# Substitutions in a minibinder against a DUF559 domain-containing protein

The binder covered a surface where a short loop and its flanking strands lay beside a helix, on a DUF559 domain-containing protein from Alphaproteobacteria. The loop and strands presented largely nonpolar groups, while the helix offered a mixture of charged, polar and hydrophobic side chains. All structures and effects described here came from prediction, and binding was never measured.

Target sequence: MTPPEVMLWVRLRKRVPGEPVFRRQHPVGPYILDFYCSAARLAVEVDGQGHGEAEQIRHDEIRDRWLASQGVTVHRMPASSILKDAAASADAILRLAADLAGGVR

Starting minibinder, 73 residues: GLYKEALREAEEAYRRDPRDSRARLIYWVLKNAKEGEEAMEKLARAFLGRRSDREILEIADELIEKEAEKYLQ

Predicted structure:
């Protein structure tokens, strides 16, 4: 795991009553997702500054489309945002997961 | 056929390292995609023949895209 991924996971791994539960390295279909909340059907991915090879871009597009076809929301969080304020990033993720799991809230 | 051997090998690779995203992808496609015999055999030959990761992933992605189209309009 990269530093921003560690910073995020330390906060998401807690089992706080009433908060959505996240798993790390969780398989959904053909993919292993960095952070996944099944109650919310929410995948969270840390978006770094990487090379964009055409094959990798195509692979990522197919992956996102497949996940969408299964009702999985993919939320990409910039690594820079996590490095700047990991607690705020984790809180935003938990609020999003709660909204998705609860529907109207 | 090569399909059953490829599935067994992909399952063992995934079981050996459940965090290996490549192994998961290949195993899932071989186990779950409802594609024609020719398409699945193509993936099996590429995987067992140790083709490049690029070639294997391209074949697998094509199959996954076809599966995703079944759920989208």
């Amino acid at each position: 795991m990269t530093p921003p991924e560690v910073m995020l996971w330390v906060r998401l791994r807690k089992r706080v009553p009433g908060e959505p539960v996240f798993r790390r390295q969780h398989p959904v279909g053909p993919y292993i997702l960095d952070f996944y909340c099944s109650a919310a059907r929410l995948a969270v991915e840390v978006d770094g500054q990487g090379h964009g090879e055409a094959e990798q871009i195509r692979h990522d597009e197919i992956r996102d489309r497949w996940l969408a076809s299964q009702g999985v929301t993919v939320h990409r969080m910039p690594a820079s945002s996590i490095l700047k304020d990991a607690a705020a990033s984790a809180d935003a993720i938990l609020r999003l997961a709660a909204d998705l799991a609860g529907g109207v809230r | 056929g090569l399909y059953k051997e490829a599935l067994r090998e992909a399952e063992e690779a995934y079981r050996r390292d459940p965090r290996d995203s490549r192994a998961r992808l290949i195993y899932w496609v071989l186990k779950n995609a409802k594609e024609g015999e020719e398409a699945m055999e193509k993936l099996a030959r590429a995987f067992l023949g140790r083709r490049s990761d690029r070639e294997i992933l391209e074949i697998a992605d094509e199959l996954i895209e076809k599966e995703a189209e079944k759920y989208l309009q």

Each variant was made from the running best, initially the starting design, and compared with it.

## Tryptophan 28 to glutamine

Trp28, in the binder's second helix, rested against target Gly29, Pro30 and Trp66. With glutamine in its place, predicted affinity decreased sharply. No reliable binding arrangement emerged, probably because a small polar amide could not replace an indole ring spanning the target's loop and helix.

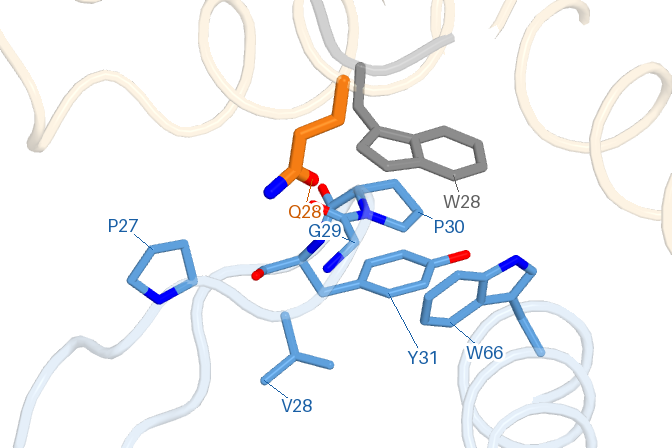
Tryptophan 28 (gray) to glutamine (orange), overlaid on the earlier pose, with target residues including Gly29, Pro30 and Trp66 in blue. Only one of the repeated predictions is pictured each time, with dashes for its possible hydrogen bonds; the discussion ignores those that don't recur across predictions.

## Aspartate 61 to leucine

In the binder's fourth helix, Asp61 hydrogen-bonded to target His59 and packed against both His59 and Ile62. The leucine variant was predicted to bind more tightly and became the running best. Leu61 kept both packing partners, suggesting that this site suited a nonpolar side chain. Binder Glu58 also gained a salt bridge to target Arg58 and a hydrogen bond to His59, although binder Ile64 lost contact with Ile62.

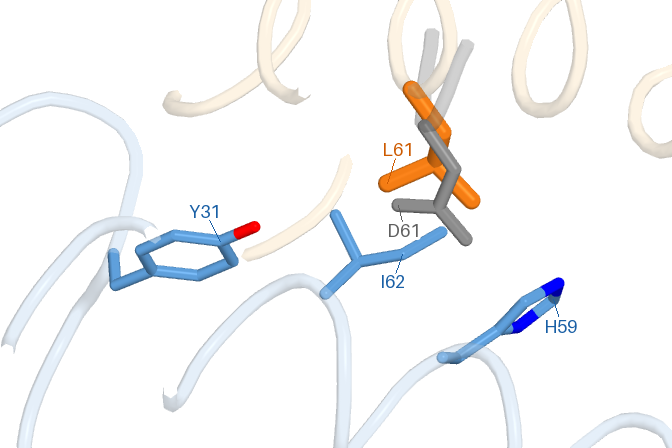
Aspartate 61 to leucine, beside target Tyr31, His59 and Ile62.

## Leucine 25 to glutamate

Leu25, in the binder's second helix, lay against target Pro30. Glutamate caused a large decrease in predicted affinity. The complex could not be modelled with confidence, plausibly reflecting the cost of burying a charge against proline's nonpolar ring.

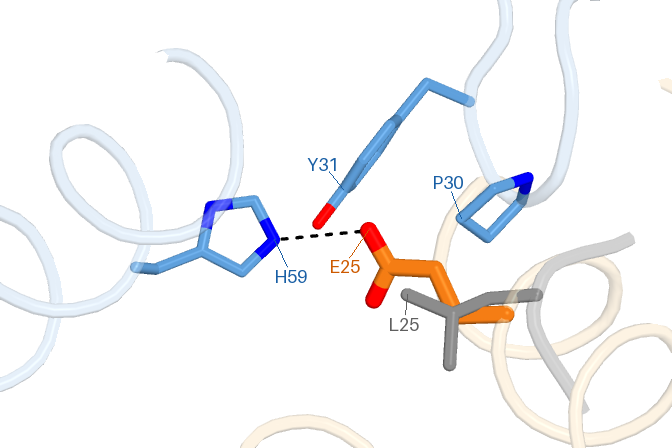
Leucine 25 to glutamate, near target Pro30, Tyr31 and His59.

## Alanine 68 to glutamate

Binder Ala68 touched target Trp66 from the fourth helix. The glutamate variant was predicted to bind far more weakly and had no convincing placement. A longer, charged side chain probably fitted poorly so close to the indole.

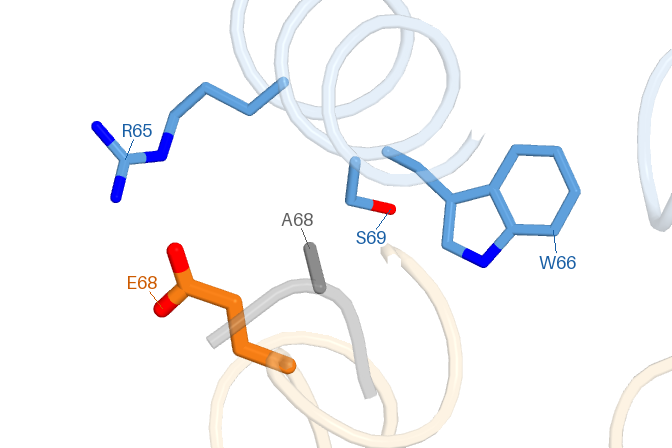
Alanine 68 to glutamate, overlaid on the earlier pose beside target Arg65, Trp66 and Ser69.

## Glutamate 67 to alanine

The neighbouring binder residue, Glu67, only grazed target Trp66. Alanine left predicted affinity essentially unchanged and was not retained. It made no consistent contact, while binder Ile64 regained target Ile62, so the glutamate appeared dispensable.

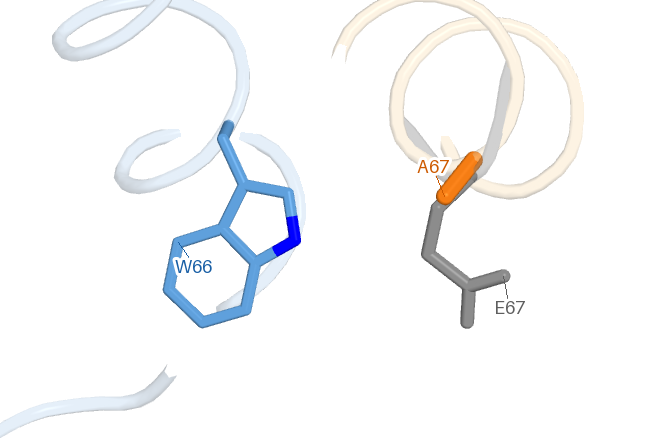
Glutamate 67 to alanine, near target Trp66.

## Arginine 24 to methionine

From the second helix, binder Arg24 lay across target Pro27, Pro30 and Ile32 and hydrogen-bonded to the Gly29 backbone. Predicted affinity decreased greatly with methionine, and the binder's position became uncertain. Methionine offers a flexible nonpolar chain but no hydrogen-bond donor, which suggested that packing alone was insufficient.

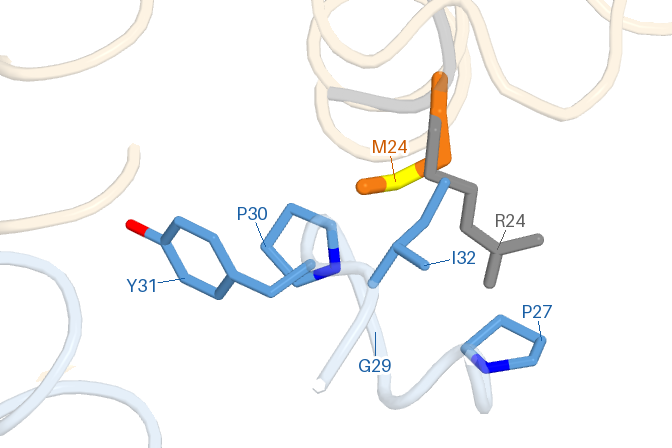
Arginine 24 to methionine, overlaid on the earlier pose with target Pro27, Gly29, Pro30 and Ile32.

## Leucine 25 to methionine and alanine 68 to threonine

Binder Leu25 and Ala68 contacted target Pro30 and Trp66, respectively. Together, their substitutions increased predicted affinity, and both were carried forward. Met25 reached target Tyr31 as well as Pro30, and Thr68 met Arg65 as well as Trp66. Binder Glu69 gained a salt bridge to target Arg65 and binder Tyr71 met target Gln70, while binder Leu72 left target Ser69. Modest, uncharged extensions may have filled space better, although neither was tested alone.

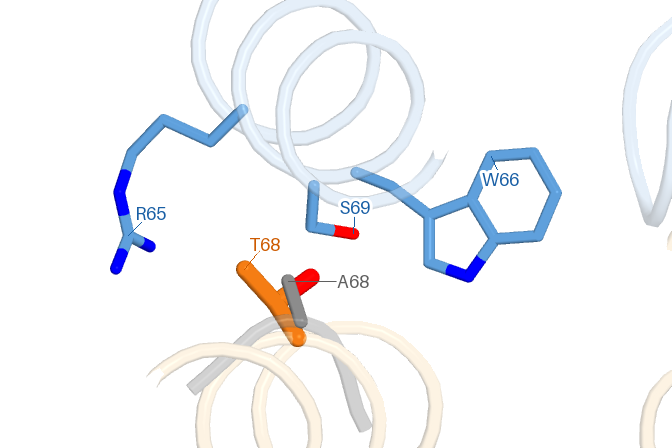
Alanine 68 to threonine, beside target Arg65, Trp66 and Ser69.

## Proline 18 to alanine and threonine 68 to phenylalanine

Pro18, in a binder loop, brushed target Ile32, while binder Thr68 sat against target Arg65 and Trp66. The double variant was predicted to bind much more weakly. Ala18 remained marginal, and Phe68 added contact with target Ser69. Binder Glu65 replaced Glu69 as the partner of target Arg65, and the Tyr71 contact disappeared. The bulky ring may have displaced the helix, though removing proline could also have loosened the loop.

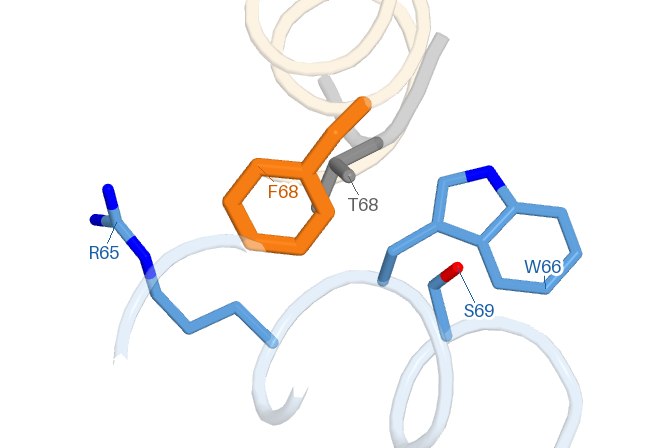
Threonine 68 to phenylalanine, beside target Arg65, Trp66 and Ser69.

## Tyrosine 14 to phenylalanine, arginine 19 to lysine and leucine 72 to alanine

Binder Tyr14, in the first helix, and Leu72, in the tail, lightly touched target Pro27 and Arg65, respectively. The binder's loop residue Arg19 leaned on target Gln25, near the target's own Arg24. Predicted affinity decreased when all three were replaced. Phe14 and Ala72 made no lasting contacts, and Lys19 lost Gln25 while remaining near a like charge. These changes, or the accompanying loss of the binder's Glu69 and Tyr71 contacts, could account for the decrease.

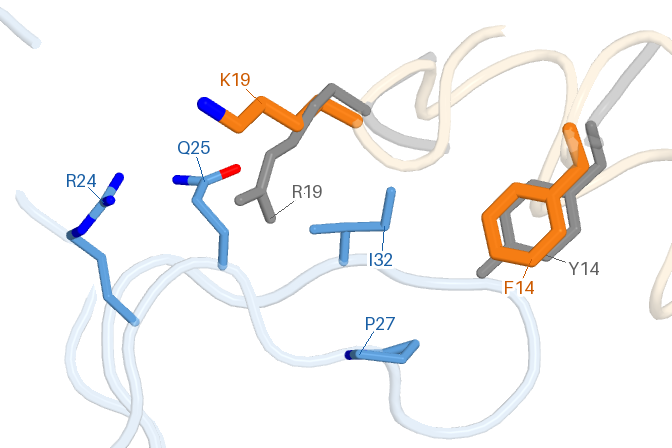
Arginine 19 to lysine and tyrosine 14 to phenylalanine, with target Arg24, Gln25, Pro27 and Ile32.

## Arginine 19 to asparagine, glutamate 37 to proline and leucine 57 to isoleucine

Binder Arg19 still lay against target Gln25 and near target Arg24. Glu37, in the binder's third helix, had no regular partner, and Leu57, in the fourth, touched target His59. This variant became the running best, as it was predicted to bind more tightly. Asn19 kept Gln25 without the positive charge, whereas Pro37 and Ile57 made no persistent contacts. Binder Met25 gained a backbone hydrogen bond with target Pro30, and Leu72 returned to target Ser69. Relief of repulsion was a plausible cause, but the substitutions were not separated.

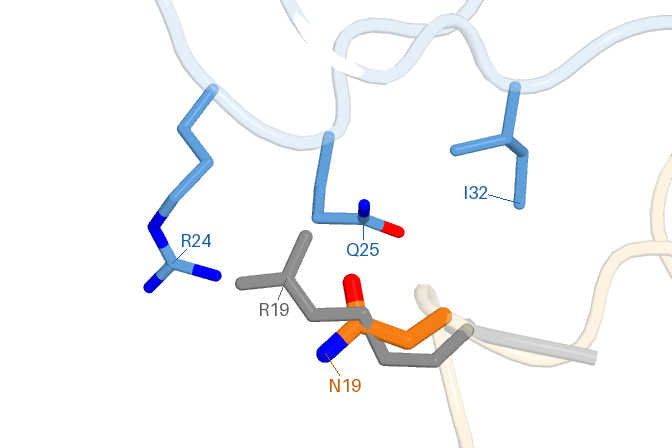
Arginine 19 to asparagine, near target Arg24, Gln25 and Ile32.

## Asparagine 19 to leucine, serine 21 to tryptophan and arginine 24 to phenylalanine

Binder Asn19 contacted target Gln25, Ser21 in the second helix skimmed target Pro30 and Ile32, and binder Arg24 held the target loop. A large decrease in predicted affinity followed their replacement. Leu19 and Trp21 made only glancing contacts. Phe24 preserved packing with target Pro27, Pro30 and Ile32, but the hydrogen bonds to Gly29 and from Met25 to Pro30 vanished. Their loss probably contributed, although the effect could not be assigned to one substitution.

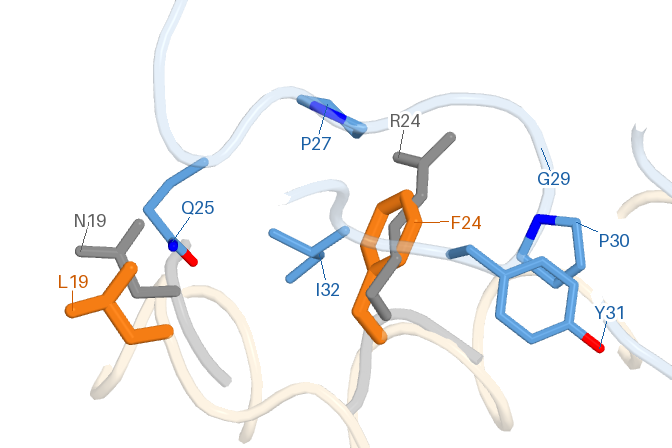
Arginine 24 to phenylalanine and asparagine 19 to leucine, with target Gln25, Pro27, Gly29, Pro30 and Ile32.

## Lysine 42 to arginine and glycine 49 to glutamate

Neither Lys42 nor Gly49, in the binder's third helix, consistently engaged the target. Predicted affinity stayed about the same, and the pair was not kept. The new side chains also lacked partners, which likely explained the result.

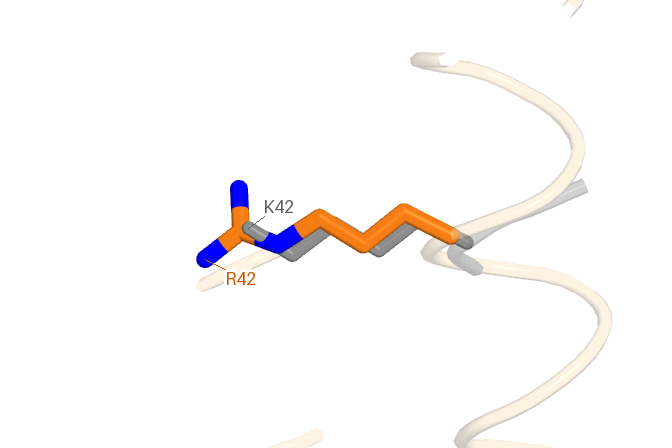
Lysine 42 to arginine, with no target residue close enough to show.

## Arginine 24 to glutamate

This substitution reversed the charge of binder Arg24, which bonded to target Gly29 and covered Pro27, Pro30 and Ile32. The variant was predicted to bind far more weakly, with no dependable docking arrangement. A shorter carboxylate side chain presumably supplied neither arginine's packing nor its hydrogen-bond donors.

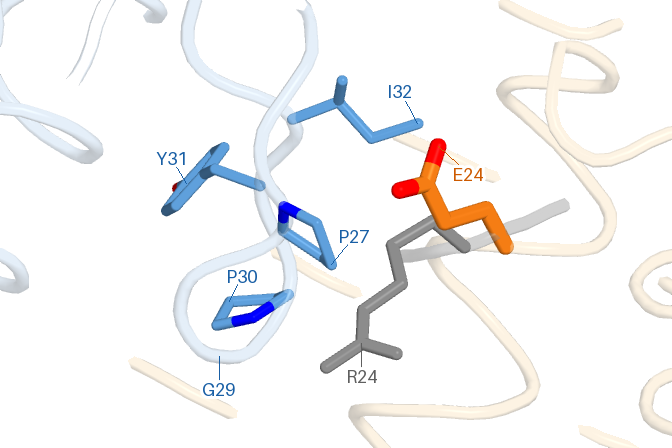
Arginine 24 to glutamate, overlaid on the earlier pose with target Pro27, Gly29, Pro30 and Ile32.

## Tyrosine 3 to glutamate

Tyr3, in the binder's first helix, had no stable contact with the target. Glutamate made no appreciable difference to predicted affinity, and the running best stood. Glu3 likewise found no partner, as expected outside the interface.

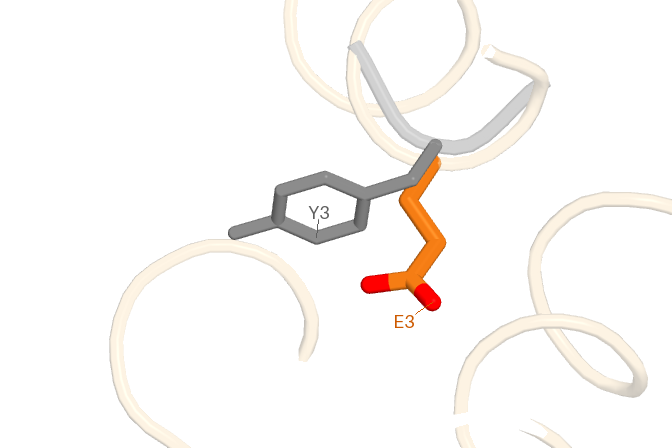
Tyrosine 3 to glutamate, with no target residue nearby.

## Methionine 25 to arginine and glutamate 65 to arginine

Binder Met25 rested on target Tyr31 and shared a backbone hydrogen bond with Pro30. In the fourth helix, binder Glu65 paired with target Arg58 and touched Ile62. With two arginines, predicted affinity decreased steeply, and no well-defined complex was obtained. Charge at a nonpolar contact, repulsion from target Arg58, or both may have been responsible.

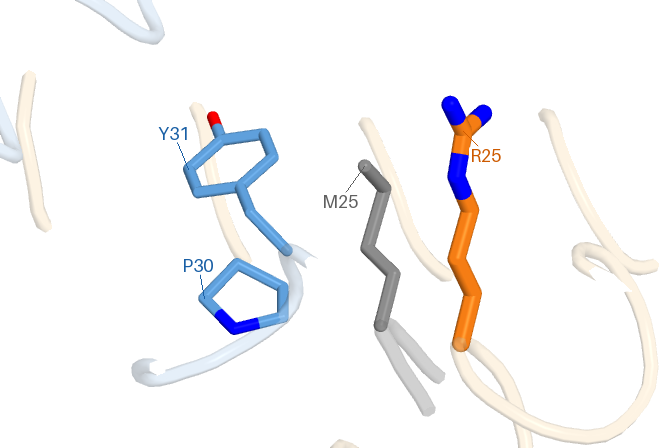
Methionine 25 to arginine, beside target Pro30 and Tyr31.

## Arginine 24 to lysine and glutamate 58 to aspartate

Binder Arg24 gripped the target loop, while binder Glu58 engaged target Arg58 and His59 near the like-charged Glu55. Although both substitutions conserved charge, the variant was predicted to bind much more weakly and could not be placed reliably. Reach and hydrogen-bond geometry therefore seemed important at one or both positions.

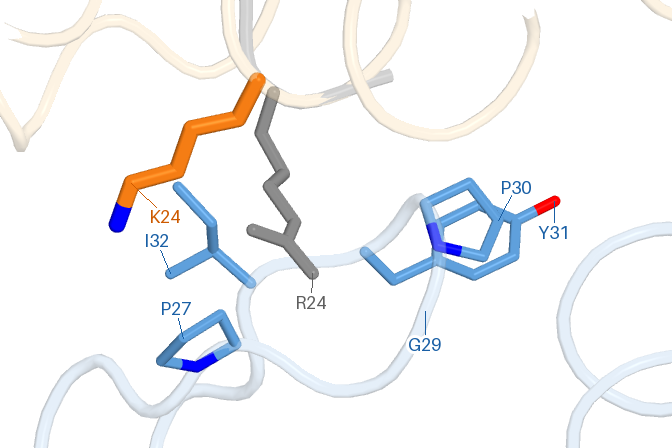
Arginine 24 to lysine, overlaid on the earlier pose with target Pro27, Gly29, Pro30 and Ile32.

## The final design and the target's preferences

The best design combined arginine 19 to asparagine, leucine 25 to methionine, glutamate 37 to proline, leucine 57 to isoleucine, aspartate 61 to leucine and alanine 68 to threonine. It was predicted to bind far more tightly than the starting design, through a confidently modelled interface.

Final sequence: GLYKEALREAEEAYRRDPNDSRARMIYWVLKNAKEGPEAMEKLARAFLGRRSDREIIEIALELIEKETEKYLQ

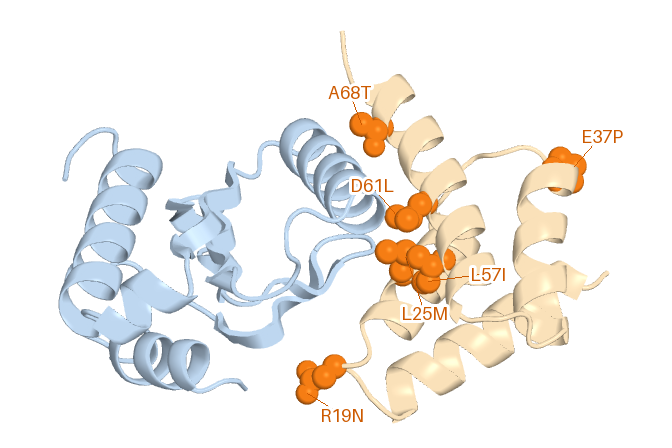
The final complex, with the target pale blue, the binder pale orange and side chains that differ from the start as orange spheres.

The predictions favored a binder whose second helix held the target loop through three positions: arginine at 24, packing while bonding to the Gly29 backbone; an uncharged, hydrophobic residue such as methionine at 25; and tryptophan at 28, bridging to target Trp66.

Along the binder's fourth helix, they favored leucine at 61 and a small, neutral residue at 68. Ile64 added nonpolar packing, while binder Glu58, Glu65 and Glu69 complemented target Arg58 and Arg65, and binder Arg54 paired with target Glu55, though none of these was varied alone. A neutral polar residue at binder position 19 also appeared suitable, on evidence from combined substitutions.

The predictions argued against replacing binder Arg24 or Trp28, placing charge at 25, or putting an acidic or probably a bulky residue at 68. The substitutions tried at binder positions 3, 42, 49 and 67 made little predicted difference.